Interviewer: What surface does this minibinder cover?

Designer: It lies across a hydrolase of the HAD superfamily, covering helices with aromatic, aliphatic and charged side chains, along with neighbouring loops.

Interviewer: The target sequence is: MRTIDTVLFDLDDTLHDDTTAYRSAARSAAELIAAERAIDVRELADAYDDAAMGFWSGLTSDHLAQPIEDVRVGMWRDALQQVGIDDLALAQRAAAAYVDARSGALALSPGAVDVLASLRARGCKLGLVTNGFAATHHDKIDRLGLRELMDAFFLADEVGMVKPDPELFRHAARVLGSTPERTAMVGDRYDRDVRGAHDIGMFTVLIDVHAHPIPPDGPQPDAIVQRITEVLDVLPLAAGAPARGSTGLG

The starting binder, our first lead, is: MTEEEIEKVARELAEAGSDVGPFPPELQVQAYKALIKLLKFQGYTEEEAKKIAFRTVKLALEQ

Predicted starting complex, target first:
């Protein structure tokens, strides 16, 4: 029986709900500004979504080269203009409120802290493997408290590799002092997390939050779960302290 | 690099990093800049990296 001593996790949509955090932050900022100016909150929030979609029309490299802060202010300025307000200072306050709300909206999925702590208490090494980038993901890692919960972090633009490159998974296992056969990969994307890790002999766990069909002719995950809290039930871990029922053999 | 070579690399990256979506736009700006860094780490010139990164963001948004 295979025994796992190392677990690799994706971050986004595996350990937290990234999309909800950003949308919640935008709604919170819209609520604050709408109350200040007595405008319809839903109308402003919808205008912000429309501004976000409009960013894609006629997209150029100059748009992508802007400072992040200018993009944020511009988005809120565009949203406010859609509801009849041309006020740069208000747009700047909206952008600041958005940033503050985003910081407060980041939270690990329910039970994730307990899962990570339980795995470490059982002697597992824990690694984060993400196609995310240092500029955004170190901040997420810090705000989510993951530095205290995990042993290593593998970000795409730091390691120079992206999932599903099998060398990325080999590298992560090696840094954590393990082998692919003793390592599990837990993620939410079949094509990135399952296929790449499977191809080098890792145990694979798919967290099925996207309802994407698994190709029937491709490698199958070793386990499929719906929530992070189920991961402990499916990993083939070394025998720890037995459950109370199991020690009562008659 | 030919345009075909740029397209091939960009499609592979867009498939691998499909987190680049329409919301929020600031993530695409961050993704573009980070993709340039990643591609330069992999040995592309800055000009090649900019072309590939831009195309990668565009492809991710078209999905």
């Amino acid at each position: 029986m295979r025994t796992i001593d190392t677990v690799l996790f994706d971050l986004d949509d595996t350990l937290h709900d990234d999309t909800t955090a950003y949308r919640s932050a935008a709604r919170s900022a819209a609520e604050l500004i709408a109350a200040e100016r007595a405008i319809d909150v839903r109308e402003l929030a919808d205008a912000y979504d429309d501004a976000a979609m409009g960013f894609w029309s006629g997209l150029t490299s100059d748009h992508l080269a802007q400072p992040i802060e200018d993009v944020r202010v511009g988005m809120w300025r565009d949203a406010l203009q859609q509801v009849g307000i041309d006020d740069l200072a208000l747009a700047q306050r909206a952008a600041a409120a958005y940033v503050d709300a985003r910081s407060g909206a980041l939270a690990l999925s329910p039970g994730a802290v307990d899962v990570l702590a339980s795995l470490r208490a059982r002697g597992c090494k824990l690694g984060l493997v993400t196609n995310g980038f240092a500029a955004t993901h170190h901040d997420k890692i810090d705000r989510l408290g993951l530095r205290e919960l995990m042993d290593a972090f593998f970000l795409a633009d730091e390691v120079g590799m992206v999932k599903p490159d099998p060398e990325l998974f080999r590298h992560a296992a090696r840094v954590l002092g393990s082998t692919p056969e003793r390592t599990a990969m837990v993620g939410d994307r079949y094509d990135r997390d399952v296929r790449g890790a499977h191809d080098i002999g890792m145990f694979t766990v798919l967290i099925d939050v996207h309802a994407h069909p698994i190709p029937p002719d491709g490698p199958q995950p070793d386990a499929i779960v719906q929530r992070i809290t189920e991961v402990l039930d499916v990993l083939p871990l070394a025998a720890g302290a037995p459950a109370r029922g199991s020690t009562g053999l008659g | 690099m030919t345009e075909e070579e740029i397209e091939k690399v960009a499609r592979e990256l867009a498939e691998a990093g499909s987190d680049v979506g329409p919301f929020p736009p600031e993530l695409q700006v961050q993704a573009y800049k980070a993709l340039i860094k990643l591609l330069k780490f992999q040995g592309y010139t800055e000009e090649e990296a900019k072309k590939i990164a831009f195309r990668t963001v565009k492809l991710a948004l078209e999905q």

Designer: Every structure and outcome we discuss is a computed prediction, with no assay behind it.

Interviewer: Binder Gly17 grazes target Asn131 and Arg192, while binder Phe23 rests against target Tyr22, Arg23 and Tyr48. True or false: Gly17Lys/Phe23Tyr would boost affinity.

Designer: False; predicted affinity stays level, so the lead stands. The lysine meets target Phe133 and hydrogen-bonds to the Asn131 backbone, and the tyrosine keeps the old ring's partners. The added contacts bring no evident benefit.

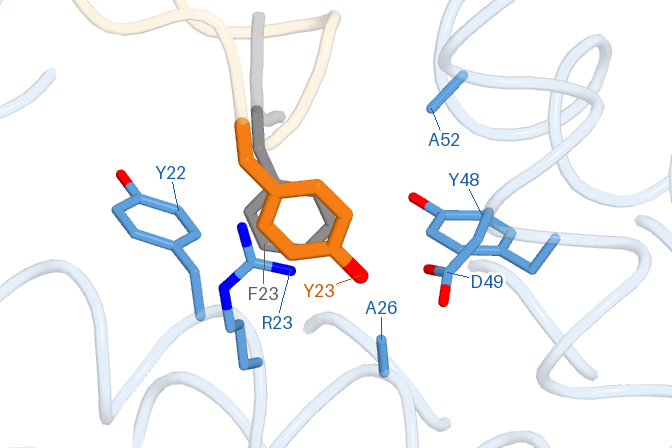
Phe23Tyr is shown near target Tyr22, Arg23 and Tyr48, with the old side chain gray, the new one orange and the target blue. Here and below, any dashes link polar atoms that lie close in one sampled model; the text goes by what most predictions agree on, which may be fewer bonds.

Interviewer: Binder Ala34, in helix 2, touches target Phe133. Does Ala34Gly do anything to binding at all?

Designer: Yes, it strengthens predicted binding, and this mutant becomes the current lead. Glycine only brushes target Phe133 and Asp157. Removing the methyl may let the helix settle more comfortably, though the contacts alone don't explain the gain.

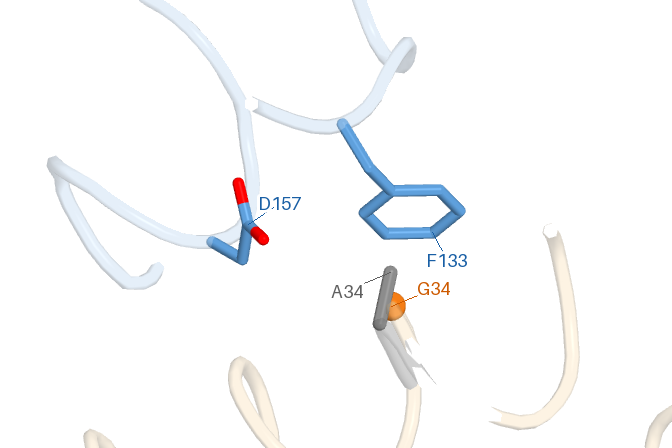
Ala34Gly is shown beside target Phe133 and Asp157.

Interviewer: Besides that glycine, take the binder's loop residue Asp19, which forms salt bridges with target Arg189 and Arg192. Does Asp19Glu/Gly34Arg improve complementarity?

Designer: No, predicted binding worsens greatly, and the binder has no reliable placement. Arginine may crowd the site where glycine fits, but either mutation could be responsible.

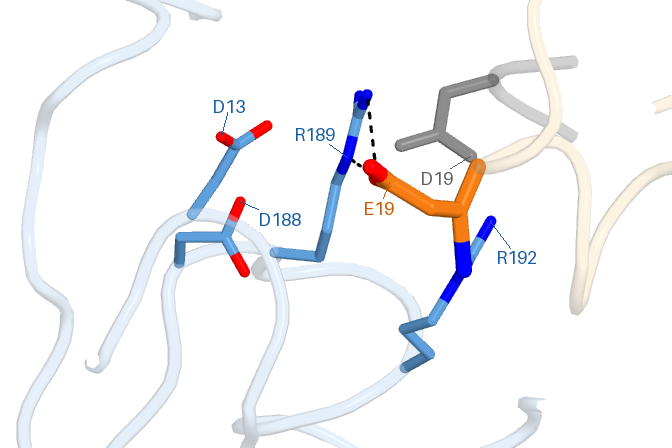
Asp19Glu is shown with target Asp188, Arg189 and Arg192.

Interviewer: Binder Tyr32, in helix 2, lies against target Leu64 and Ala65. Is Tyr32Ser better, worse or the same as the current lead?

Designer: Worse, by prediction. Serine keeps target Leu64 but loses Ala65, and binder Phe23 leaves target Tyr48 and Ala52. A small polar side chain probably covers this nonpolar patch less well.

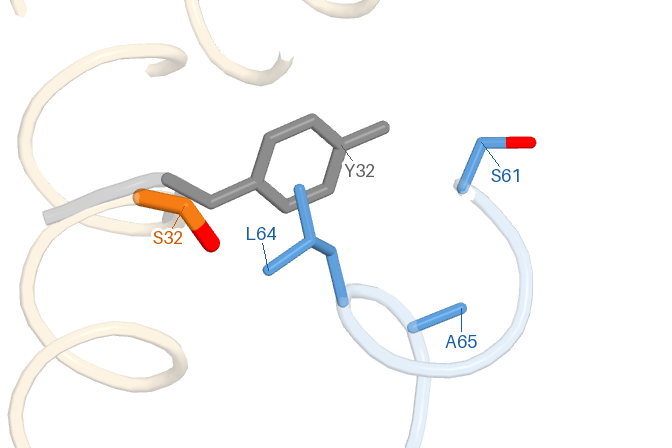
Tyr32Ser is shown near target Ser61, Leu64 and Ala65.

Interviewer: Binder Lys58, in helix 3, scarcely reaches target Leu59. Would Lys58Val compromise the binder's hold?

Designer: Yes, the modelled hold is far weaker, with no dependable bound arrangement. So faint a contact can't explain that. Valine branches close to the backbone and suits helices poorly, so it may unsettle the binder itself.

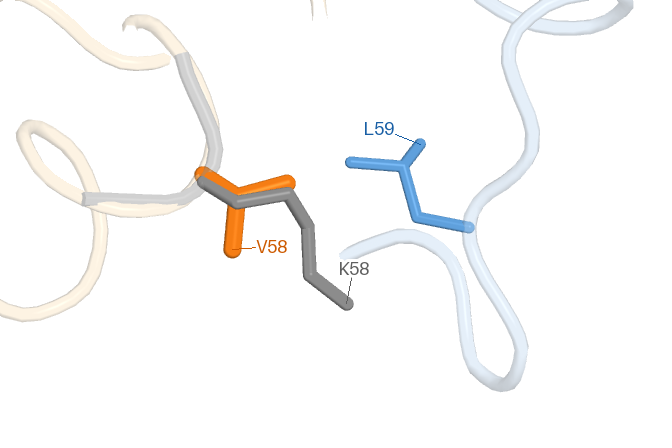
Lys58Val is laid onto the earlier design's pose beside target Leu59.

Interviewer: Binder Gly17 skims target Arg192, and binder Gln30, in helix 2, meets target Ile68 and Thr136. True or false: Gly17Asp/Gln30Trp would raise affinity.

Designer: False; computed affinity is about level, and neither is kept. Tryptophan adds target Ala135 to the existing partners, while aspartate makes only glancing contacts. Extra bulk seems to buy little in this pairing.

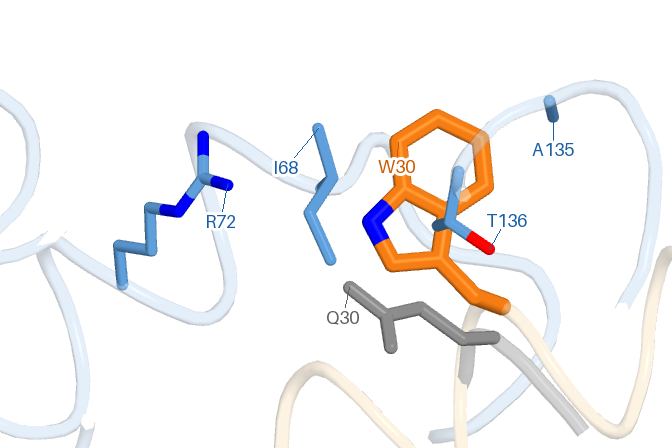
Gln30Trp is shown among target Ile68, Ala135 and Thr136.

Interviewer: Binder Gln42 hydrogen-bonds to the backbone of target Gly160, and binder Phe54, in helix 3, covers target Leu59, Thr60, Ser61 and Leu64. Does Gln42Asn/Phe54Lys affect binding at all?

Designer: Yes, it weakens predicted binding. Asparagine preserves the hydrogen bond, but lysine retains only target Leu59, bonding to its backbone. Lost aromatic coverage is the likelier cause, although the mutations aren't separated.

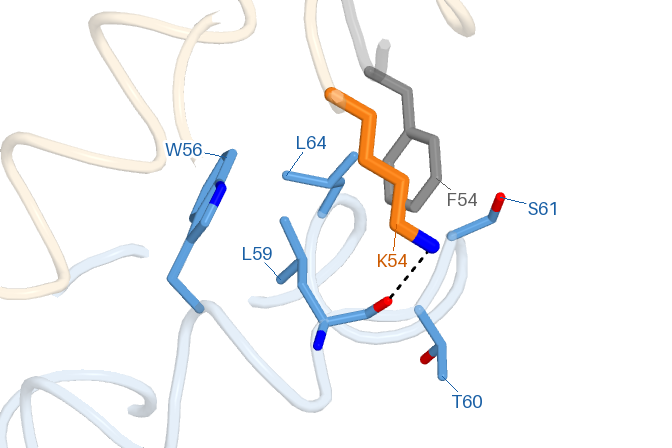
Phe54Lys is shown with target Leu59, Thr60, Ser61 and Leu64.

Interviewer: Binder Ala16, in helix 1, touches target Val162 and hydrogen-bonds through its backbone to target Asn131 and Arg192. Does Ala16Thr improve the fit?

Designer: No, modelled binding is essentially unchanged, so alanine stays. Threonine trades target Val162 for Lys163 and Pro164. The backbone bonds survive, which may be why the swap matters little.

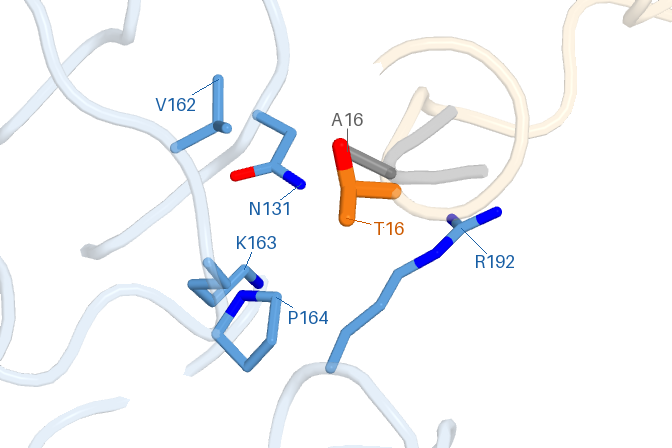
Ala16Thr is shown near target Asn131, Lys163, Pro164 and Arg192.

Interviewer: The binder's loop residue Pro24 leans on target Tyr22, and its Lys58 still grazes target Leu59. Is Pro24Asp/Lys58Gln better, worse or the same?

Designer: Better in the predictions, and both join the current lead. Aspartate keeps target Tyr22, hydrogen-bonds to Tyr98 and forms a salt bridge with Arg102. Glutamine has no lasting contact here. The new charge pairing plausibly helps, though its share isn't isolated.

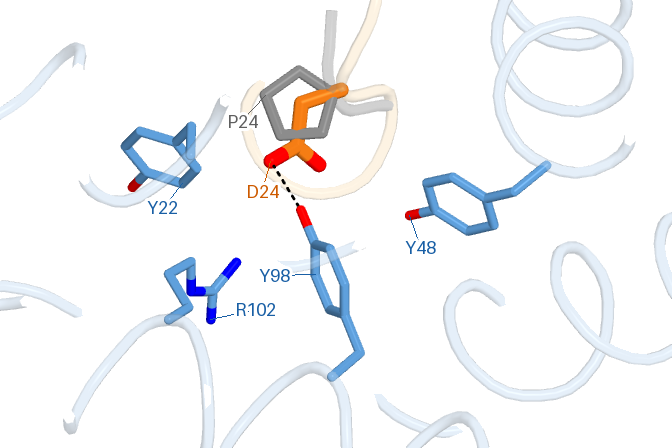
Pro24Asp is shown with target Tyr22, Tyr98 and Arg102.

Interviewer: Binder Phe23 now only brushes target Ala52 and Met53, as binder Gly34 does target Phe133 and Asp157. Would Phe23Met/Gly34Ile loosen the hold?

Designer: Yes, the expected loss is large, and no trustworthy complex emerges. This again suggests that binder position 34 lacks room, but methionine could contribute.

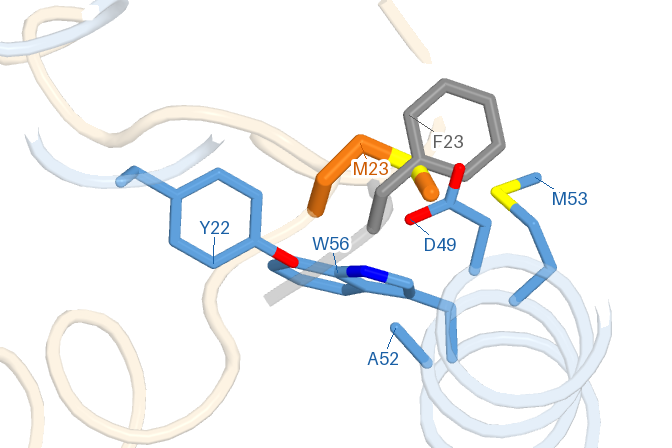
Phe23Met is shown near target Tyr22, Ala52 and Met53.

Interviewer: Binder Val57, in helix 3, contacts target Leu64. True or false: Val57Trp would boost affinity.

Designer: False; predicted affinity goes down. Tryptophan adds target Trp56 and Leu59, but binder Pro25 loses target Ala52 and Phe55, and binder Leu27 loses target Tyr22. The big ring may shift the neighbouring helix.

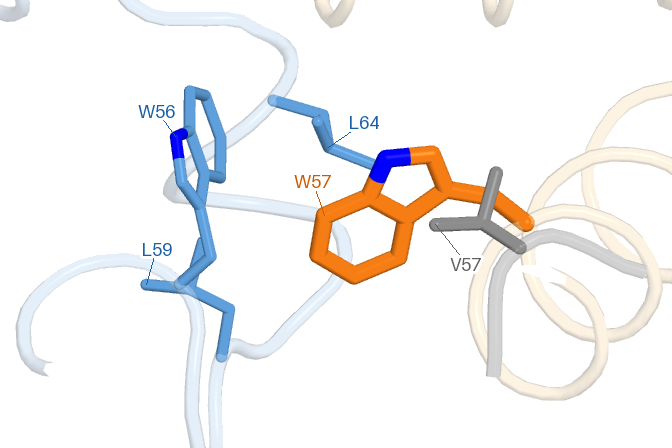
Val57Trp is shown beside target Trp56, Leu59 and Leu64.

Interviewer: In helix 2, binder Glu26 touches target Ile68 and pairs with Arg72 and Arg102, while binder Leu38 sits against target Asp157, Gly160 and Met161. Does Glu26Ile/Leu38Phe do anything to binding?

Designer: Yes, it sharply weakens computed binding, leaving the binder's position uncertain. Isoleucine cannot form those salt bridges, and phenylalanine may crowd the target loop; either could account for it.

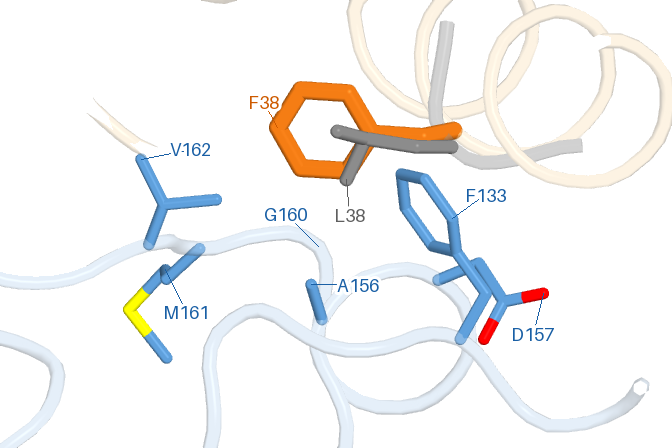
Leu38Phe is shown with target Asp157, Gly160 and Met161.

Interviewer: Binder Val29 nestles among target Leu64, Ile68 and Val71, and binder Tyr32 shares that leucine. Does Val29Gln/Tyr32Leu improve complementarity?

Designer: No, predicted binding worsens. Glutamine hydrogen-bonds to the target backbone at His63, Leu64 and Gln66 but loses Val71, while the new leucine touches target Leu59 and Leu64. Those bonds may not repay burying a polar group and removing a ring.

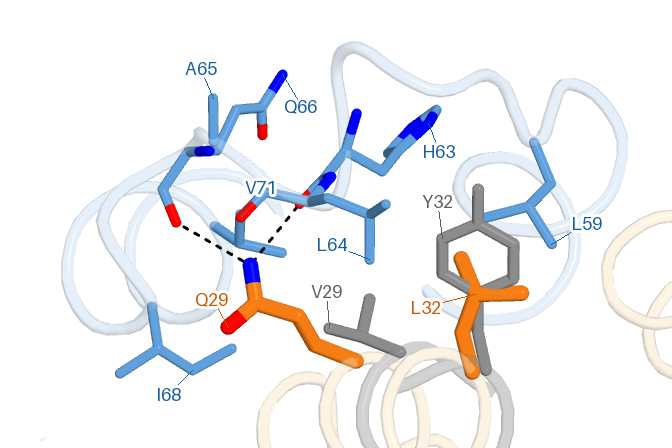
Val29Gln/Tyr32Leu is shown among target Leu59, Leu64, Gln66 and Ile68.

Interviewer: The binder's loop residue Ser18 has no stable partner now, and its Gln30 meets target Ile68 and Thr136. Is Ser18Val/Gln30Glu better, worse or the same?

Designer: Better, as modelled, making it the current lead. Valine rests on target Phe133, and glutamate on target Ala135 and Thr136. Binder Asp19 gains a backbone bond with target Asn131, despite approaching the target's like-charged Asp12 and Asp18. Covering the aromatic ring may anchor the loop, but the credit belongs to the pair.

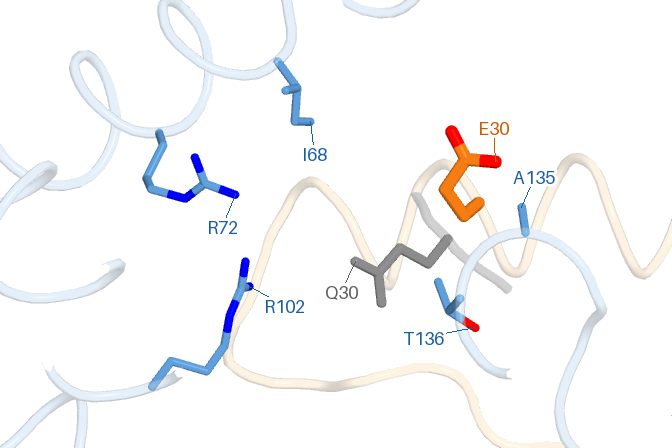
Gln30Glu is shown near target Ile68, Ala135 and Thr136.

Interviewer: Binder Asp19 also hydrogen-bonds to target His137, and binder Phe41, in helix 2, covers target Val159 and Gly160. Would Asp19Glu/Phe41Lys compromise the hold?

Designer: Unlikely; the predicted hold stays about the same, and the lead stands. Glutamate keeps the backbone bond and touches target His137 without hydrogen-bonding to it. Lysine reaches target Asp157 and Glu158, bonding to the latter's backbone. That acidic neighbourhood may compensate for the missing ring.

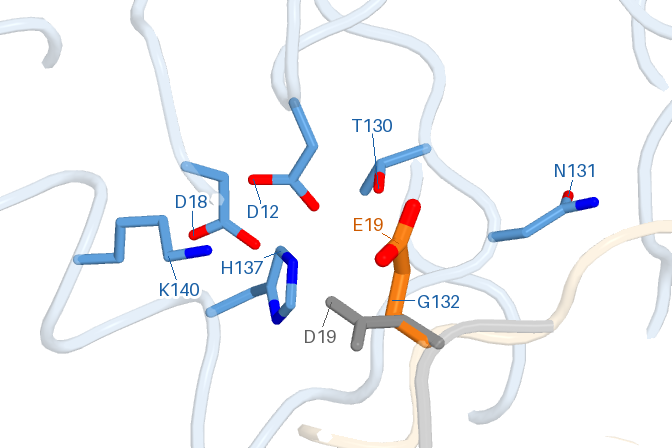
Asp19Glu is shown with target Asp12, Asn131 and His137.

Interviewer: Binder Leu35, in helix 2, presses against target Phe133. True or false: Leu35Phe would increase affinity.

Designer: False; expected affinity falls. The new ring still meets target Phe133, but binder Asp19 loses its bonds to target Asn131 and His137. The added bulk possibly displaces the binder's loop.

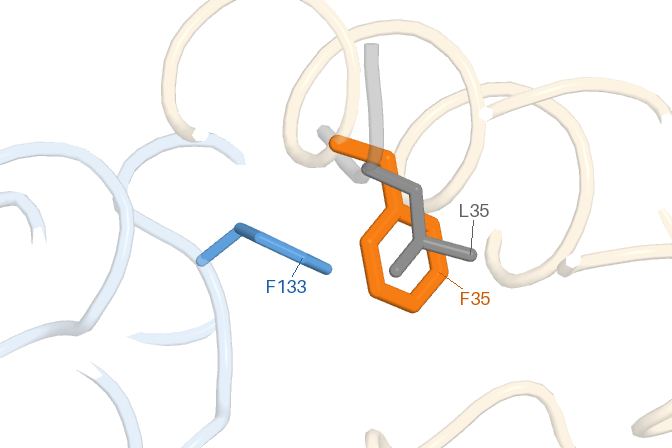
Leu35Phe is shown beside target Phe133.

Interviewer: Which design comes out best overall?

Designer: Ser18Val/Pro24Asp/Gln30Glu/Ala34Gly/Lys58Gln, which is predicted to bind far better than the start, with a confidently modelled interface. Its sequence is: MTEEEIEKVARELAEAGVDVGPFDPELQVEAYKGLIKLLKFQGYTEEEAKKIAFRTVQLALEQ

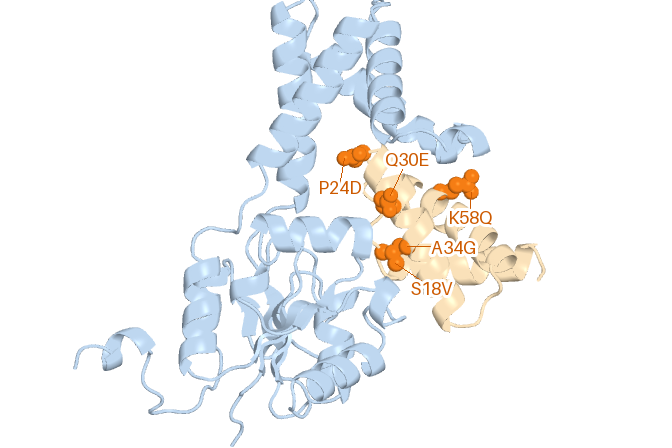
The whole final complex shows the target in pale blue, the binder in pale orange and side chains that differ from the start as orange spheres.

Interviewer: What does this target want from a binder?

Designer: The predictions favor acidic side chains at binder positions 24 and 26, facing target Arg72 and Arg102. They favor nonpolar or aromatic coverage of target Phe55, Trp56, Leu59 and Leu64, supplied by binder Val29, Tyr32, Phe54 and Val57. Around target Phe133, they prefer moderately sized aliphatic residues at binder positions 18 and 35, with glycine at 34. Backbone bonds from binder positions 16 and 19 to target Asn131 complete that side, along with binder Leu38 and Gln42 at target Gly160.

The same predictions argue against serine at binder position 32, phenylalanine at 35, tryptophan at 57 and valine at 58. Less certainly, because those mutations come in pairs, they discourage bulk at 34 or 38, polar residues at 29 or 54, and losing the acid at 26. Extra local contacts alone don't ensure better predicted binding, especially when contacts elsewhere are lost.